# Sequence changes in a minibinder against a PEGA domain-containing protein

The target was a PEGA domain-containing protein from Cystobacterineae.

Target sequence: MPADVPTRFQVVAIPRARVWINGTYAGVSPTRAIKVQSGSVTVRLEHAALGMYETTSSATAGETTELTVRW

Starting binder sequence: QNRPKRIIIRIIIQLPPGGAPPPAVATVTVTANVTGNDDEGEVIINFYVIMDGPGDKRMYREAERKIKELRREIEQE

Predicted structure:
């Protein structure tokens, strides 16, 4: 029963940037809400003009987390 | 309805404007609000994170601690 709601993670960058979630390229933001393991989620953003941003976020079990980064 | 509400956590990080030097003491400020469409059984908890610094791992840990505190307060309501 506890596994009925998947844990999902989505990234939005403003302005739009290339996104890696846990080292896997997820495309140009906004990403789809992808299934992740709960706990640590490493996010990397790359923008040709703005450079790079990397951080570690958290995904809560059974919830969707949207990480929005405003440069 | 018999099904639980969908909970969406939005973490919105505002980084310092590009080119600005970081302050000697980096700080993290977190505020929160709740939005969503009650008619559709959806609750969105928005955490607005203002980072006055490089947005590194240590600043994110501080933001996470503050998010956890704020979420606990919101859920008590």
């Amino acid at each position: 029963m506890p596994a009925d709601v998947p844990t999902r993670f989505q990234v939005v960058a403003i302005p739009r940037a290339r996104v890696w979630i846990n080292g896997t390229y997820a495309g140009v933001s906004p990403t789809r809400a992808i299934k992740v393991q709960s706990g640590s989620v490493t996010v990397r953003l790359e923008h040709a003009a703005l450079g790079m941003y990397e951080t570690t976020s958290s995904a809560t079990a059974g919830e969707t987390t949207e990480l929005t980064v405003r440069w | 309805q018999n099904r639980p509400k969908r909970i969406i956590i939005r973490i919105i990080i505002q980084l310092p404007p590009g080119g600005a030097p970081p302050p000697a003491v980096a700080t993290v400020t977190v505020t929160a609000n709740v939005t969503g469409n009650d008619d559709e059984g959806e609750v969105i908890i928005n955490f607005y994170v203002i980072m006055d610094g490089p947005g590194d791992k240590r600043m994110y840990r501080e933001a996470e601690r503050k998010i956890k505190e704020l979420r606990r307060e919101i859920e008590q309501e």

All structures and binding effects below are computed predictions, not measurements.

## Round 1: Y60N

The binder carrying Y60N was predicted to outperform the starting sequence in binding the target. On the binder's helix, Y60 had rested against target T56 and S57 and hydrogen-bonded to S57. N60 instead lay against target Y53 and T55, with hydrogen bonds to Y53 and the backbone of E54. Its short amide, which can both donate and accept hydrogen bonds, probably suited these polar groups. This variant became the parent sequence, the basis for subsequent changes.

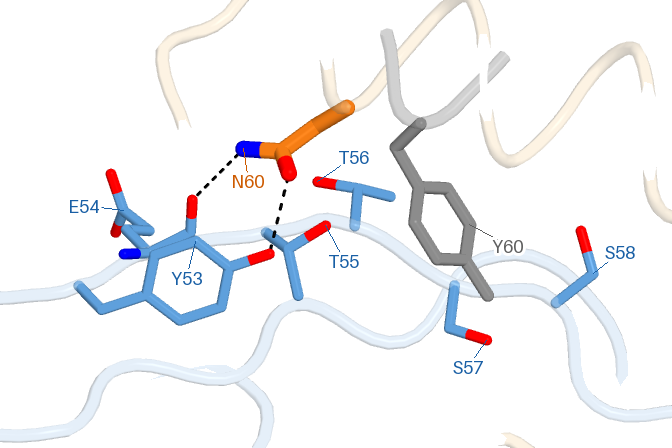
Y60N near target Y53, E54, T55, T56 and S57, with the old side chain gray, the new one orange and target residues blue. These views use one predicted model apiece and draw its polar contacts as dashes; a bond that most other predictions lack is treated as absent in the text.

## Round 2: E64L

For predicted binding, E64L was roughly neutral. E64, further along the binder's helix, had contacted target S57 and hydrogen-bonded to S58, whereas leucine only grazed target T56 and S58. A leucine side chain cannot form that hydrogen bond, so the bond apparently contributed little. The parent sequence kept E64.

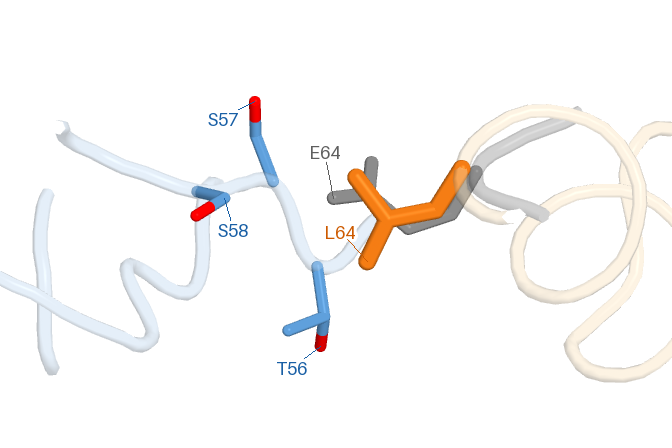
E64L beside target T56, S57 and S58.

## Round 3: N60R

N60R amounted to a downgrade in modeled binding. Arginine at this helix position still touched target T55 but lost the interactions with Y53 and the E54 backbone. Binder Q14 also lost its hydrogen bond to the backbone of target R70. The long, charged side chain seemed poorly matched to partners within asparagine's short reach, and N60 stayed.

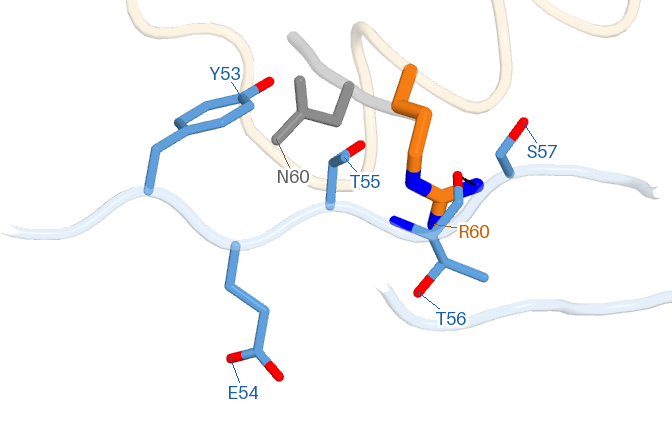
N60R with target residues Y53 through S57.

## Round 4: Q14G/N60A

The Q14G/N60A variant was predicted to associate far less readily than the parent sequence. Q14, on the binder's first strand, had lain against target R70 and hydrogen-bonded to its side chain and backbone; glycine hardly reached it. On the helix, alanine gave up the hydrogen bonds of N60 and only brushed target T55 and T56. The backbone bond from binder I7 to target T64 also disappeared. Either change could have been costly, and neither was kept.

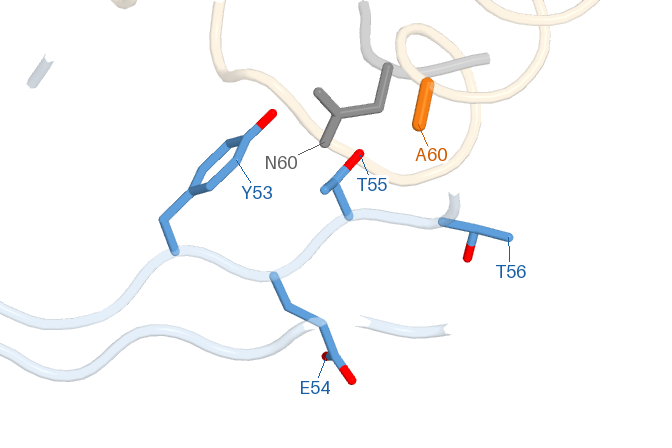
The N60A change near target Y53, E54, T55 and T56.

## Round 5: G18P

Introduced into the parent sequence, G18P was a predicted improvement for binding. Glycine in this binder loop had made no lasting contact with the target, but proline settled against target L50. Its ring offered a nonpolar surface to the leucine and may also have stiffened the loop, lowering the cost of ordering it. G18P was carried forward with Y60N.

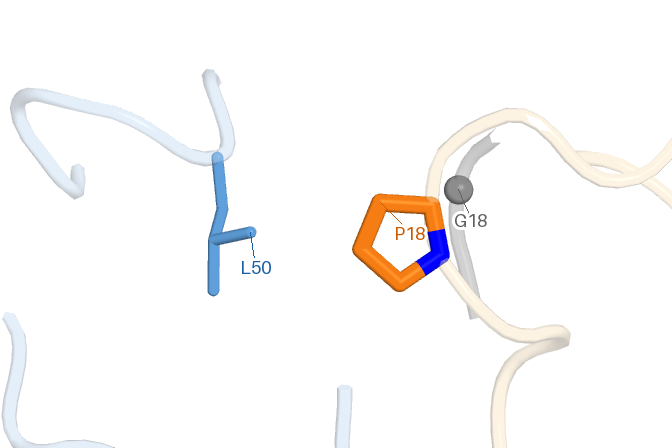
G18P beside target L50.

## Round 6: L15Y

With L15Y, the binder fell far short of the parent sequence in predicted binding. L15, in the loop after the binder's first strand, had nestled against target Y53, V69 and W71 and made a backbone hydrogen bond with R70. Tyrosine kept these contacts and added a hydrogen bond to target Y53, but binder P18 came away from target L50. The larger ring may have displaced the loop, at a cost the added bond could not repay. L15 was retained.

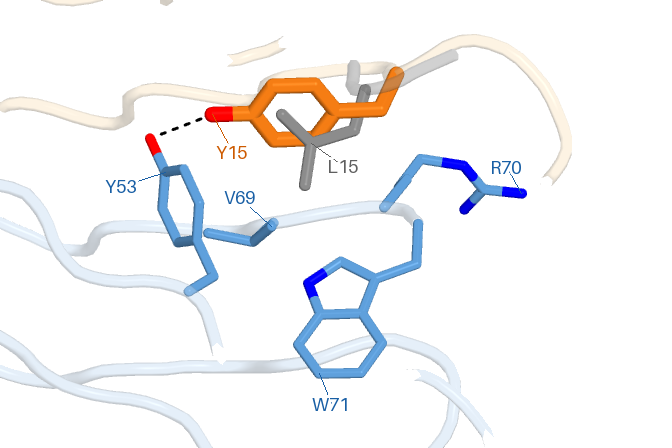
L15Y among target Y53, V69, R70 and W71.

## Round 7: G36R/G55A

For binding to the target, G36R/G55A was computed to be beneficial. Position 36, on the binder's second strand, had no persistent target contact before or after. In a binder loop, G55 had only skimmed target Y53 and E54, whereas alanine packed against Y53. Binder L15 also gained contact with target R70, while binder I13 lost contact with target V69.

A methyl group meeting an aromatic side chain offered a plausible explanation, but neither change was tried alone, so the credit belonged to the pair. Both entered the parent sequence.

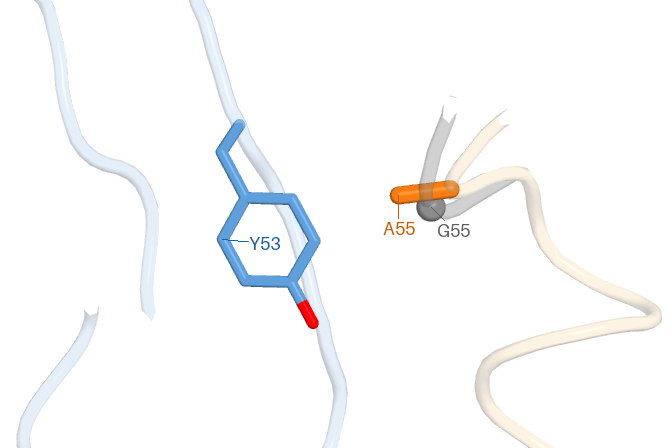
The G55A change beside target Y53.

## Round 8: I9S/N60W

I9S/N60W represented a large downgrade in predicted binding. On the binder's first strand, serine preserved the backbone bonds of I9 to target T64 and E66, but exchanged packing against T65 for a hydrogen bond to E63. On the helix, tryptophan contacted and hydrogen-bonded to target Y53 and T55 but lacked the bond to the E54 backbone. Binder I13 also lost contact with target Y53. The effects of the two changes could not be separated, and both were dropped.

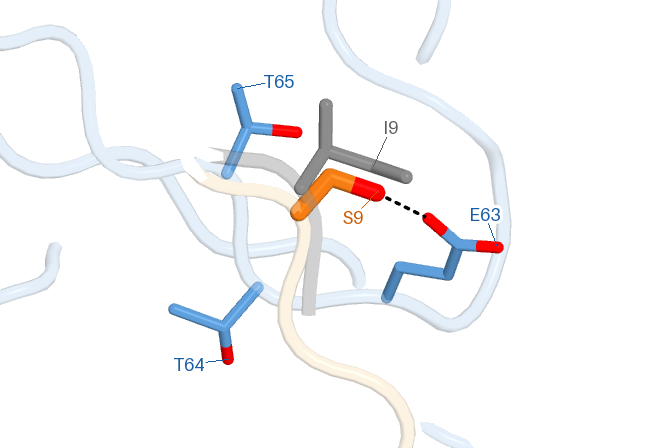
The I9S change near target E63, T64 and T65.

## Round 9: N60Y

The N60Y variant was expected to associate much less readily than the parent sequence. Restored to the helix, tyrosine now lay against target Y53 and T55 and hydrogen-bonded to Y53, much as asparagine had. However, the bond to the target's E54 backbone was absent, as was the contact between binder I13 and target Y53. Touching the same side chains was apparently not enough, and N60 remained.

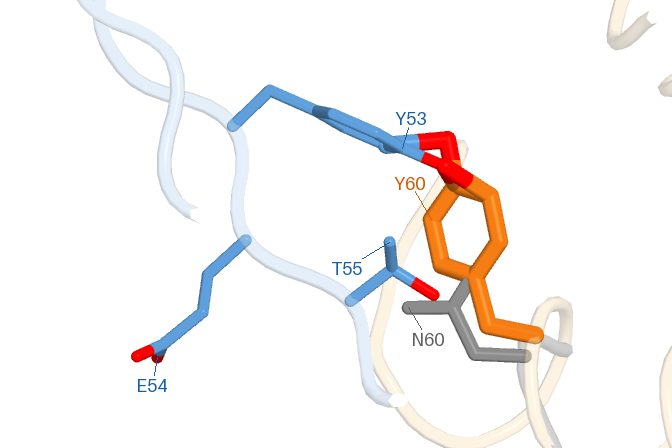
N60Y with target Y53, E54 and T55.

## Round 10: L15Y

Introduced into a parent sequence that now included G36R/G55A, L15Y was again a major setback for modeled binding. Tyrosine in this loop hydrogen-bonded to target Y53 but lost leucine's packing against R70 and W71. Binder R10, I13 and P18 also lost their packing against target E66, Y53 and L50, respectively. Gains elsewhere, including a hydrogen bond from binder N60 to target T55, did not compensate. The ring again seemed a poor fit, and leucine stayed.

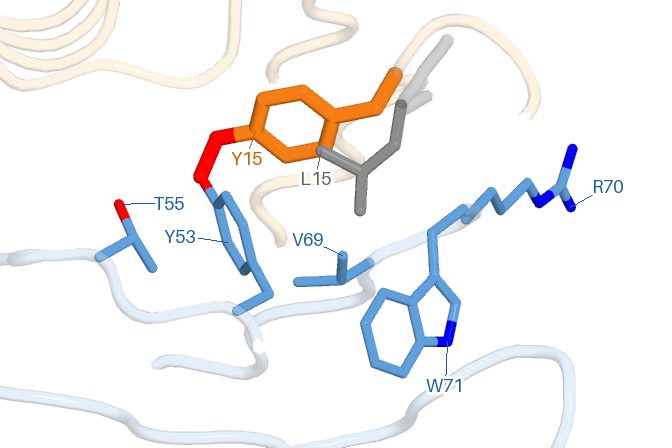
L15Y with target Y53, T55, V69, R70 and W71.

## Round 11: I9N

The binder carrying I9N roughly matched the parent sequence in predicted binding. Asparagine maintained the strand's backbone bonds to target T64 and E66 and its contact with T65, and added a hydrogen bond to E63. Binder I13 lost contact with target Y53. Position 9 thus appeared to tolerate a polar side chain, consistent with its polar neighbors on the target. The change was not adopted.

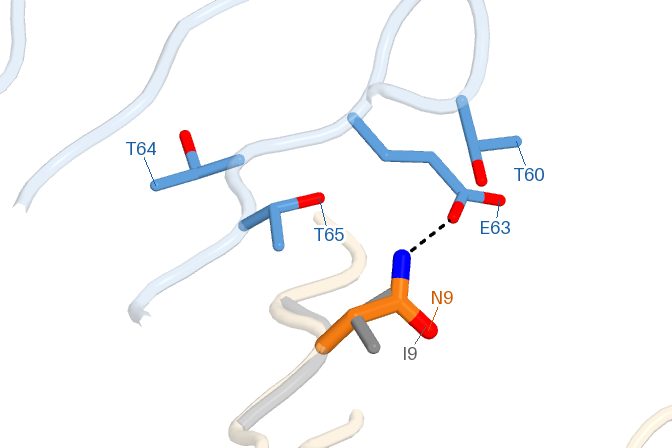
I9N near target T60, E63, T64 and T65.

## Round 12: I9P

For modeled binding, I9P was detrimental. Proline touched target E63 and T65 and kept the backbone bond with E66, but the backbone bonds from binder positions 7 and 9 to target T64 were lost. Proline has no backbone amide hydrogen to donate, which probably loosened this end of the pairing between binder and target strands. The parent sequence kept I9.

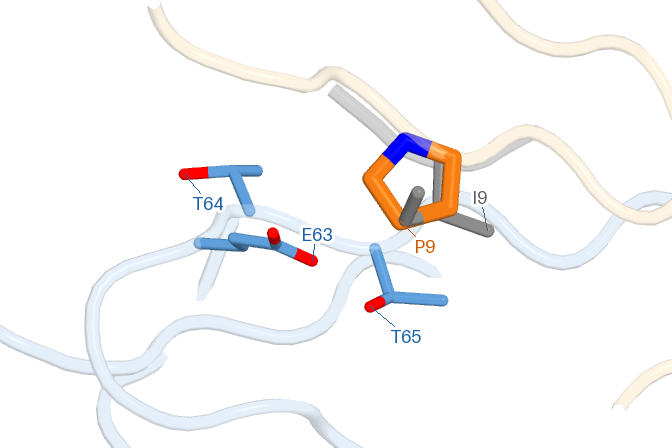
I9P beside target E63, T64 and T65.

## Round 13: N60H

N60H amounted to a steep downgrade in predicted binding. Histidine on the helix preserved contact with target Y53 and T55 and the hydrogen bond to Y53, but not the bond to the E54 backbone. Binder I13 and A55 both came away from target Y53, and binder P18 from target L50. Although polar, the ring may have been the wrong shape to replace the amide without disturbing nearby packing. It was not kept.

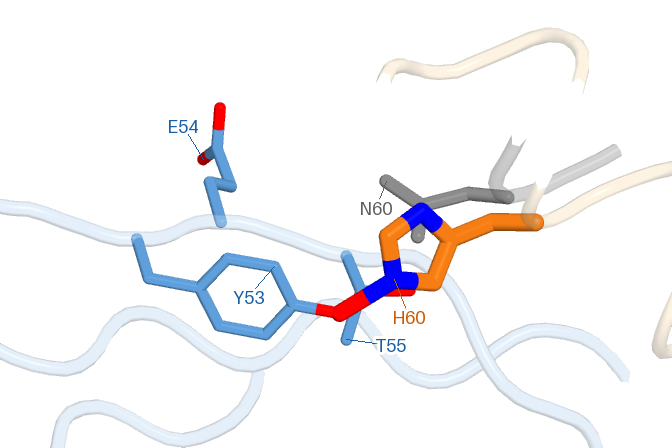
N60H near target Y53, E54 and T55.

## Round 14: I13F/N60Y

The I13F/N60Y variant was predicted to associate far less readily than the parent sequence. I13, on the binder's first strand, had packed against target Y53 and L67, while binder N60 also engaged Y53. The variant could not be placed reliably on the target, so no new contacts could explain the result. Because N60Y alone had already fared very poorly, the effect of I13F remained uncertain. Neither change was carried forward.

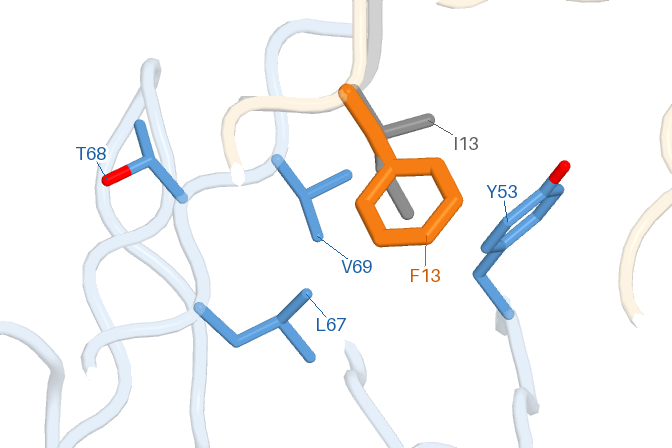
The I13F change with target Y53, L67, T68 and V69.

## Round 15: N60S

Introduced into the parent sequence, N60S was a setback for predicted binding. Serine hydrogen-bonded to target T55 but lost asparagine's packing and its bonds to target Y53 and the E54 backbone. A small hydroxyl side chain probably could not span the same partners from the helix, so polarity alone seemed insufficient. N60 was retained.

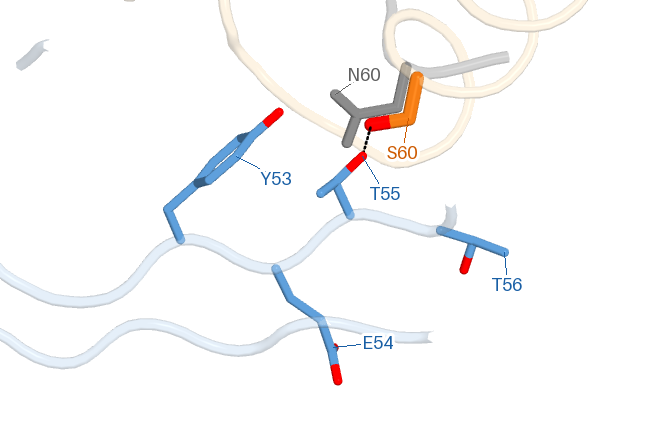
N60S beside target Y53, E54, T55 and T56.

## Round 16: A55S

The binder carrying A55S underperformed the parent sequence in computed binding. Serine in this loop still rested against target Y53, and binder I13 lost its contact with that residue. The same loss had accompanied the neutral I9N, so the contacts did not fully explain the outcome. A hydroxyl may have suited the aromatic surface less well than alanine's plain methyl group. A55 stayed.

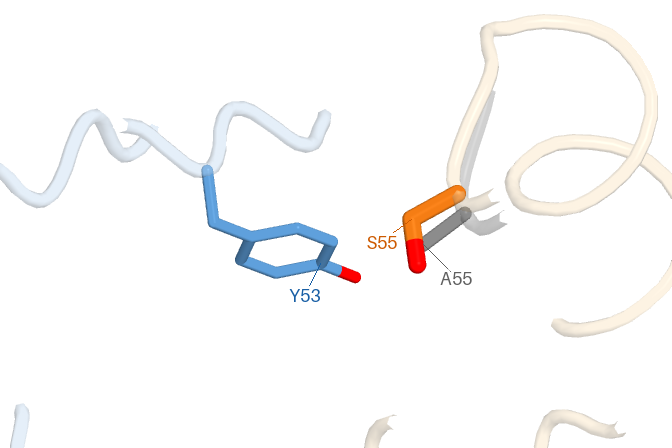
A55S beside target Y53.

## Round 17: I9R/I13W

For predicted binding, I9R/I13W was strongly detrimental. Both strand positions kept their backbone bonds to the target. Arginine added hydrogen bonds to target T60, T65 and the S58 backbone, while tryptophan lay against target L67 and V69 instead of Y53 and L67. Meanwhile, binder N60 lost its interactions with target Y53 and the E54 backbone. The bulky tryptophan may have pushed the helix out of position, although arginine could also have contributed. The pair was set aside.

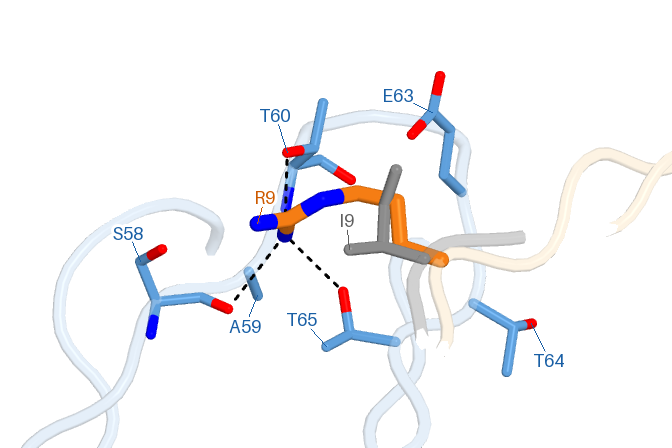
The I9R change near target S58, T60, E63 and T65.

## Round 18: I8S

I8S was an essentially neutral change for modeled binding. Isoleucine and serine at this position on the binder's first strand each made only glancing contact with target T64, which probably explained the tolerance. Binder R10 lost its packing against target E66 with little apparent cost. The parent sequence was left unchanged.

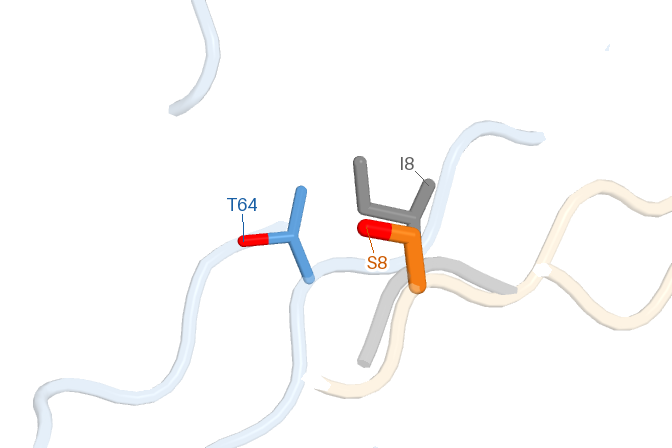
I8S beside target T64.

## The final design: G18P/G36R/G55A/Y60N

The best design combined G18P, G36R, G55A and Y60N. It was predicted to bind far better than the starting sequence, and its interface was modeled with confidence.

Final binder sequence: QNRPKRIIIRIIIQLPPPGAPPPAVATVTVTANVTRNDDEGEVIINFYVIMDGPADKRMNREAERKIKELRREIEQE

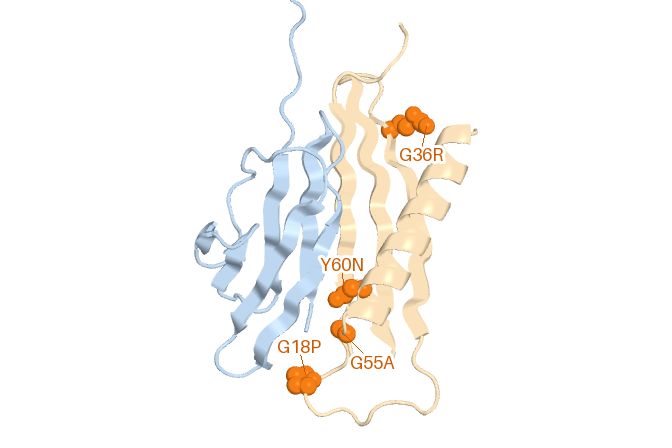
The final complex, with the target pale blue, the binder pale orange and side chains that differ from the start as orange spheres.

## What the target wants from a binder

The predictions favored a binder strand paired with the target's strand, through backbone hydrogen bonds from binder I7, I9, I11, I13 and L15 to target T64, E66, T68 and R70. Along this pairing, nonpolar binder I11 and I13 covered target L67. Binder R10 and R71 formed salt bridges with target E66 and E63, although neither arginine was varied.

They also favored compact side chains around target Y53: leucine at binder position 15, alanine at 55 and asparagine at 60. Of the residues tried at position 60, only asparagine was seen to bond to the target's E54 backbone. Proline at binder position 18 extended the nonpolar contact to target L50. Binder R36 was inherited with A55 and had no evident interface role, while positions 8, 9 and 64 each tolerated a change in polarity.

The predictions argued against proline at binder position 9 in the paired strand, tyrosine at 15, serine at 55 and every replacement tried for N60. Aromatic residues at 13 and glycine at 14 also warranted caution, although they appeared only alongside other changes. Overall, the models favored side chains that preserved the strand pairing and the fit around target Y53 over those that added hydrogen bonds at their expense.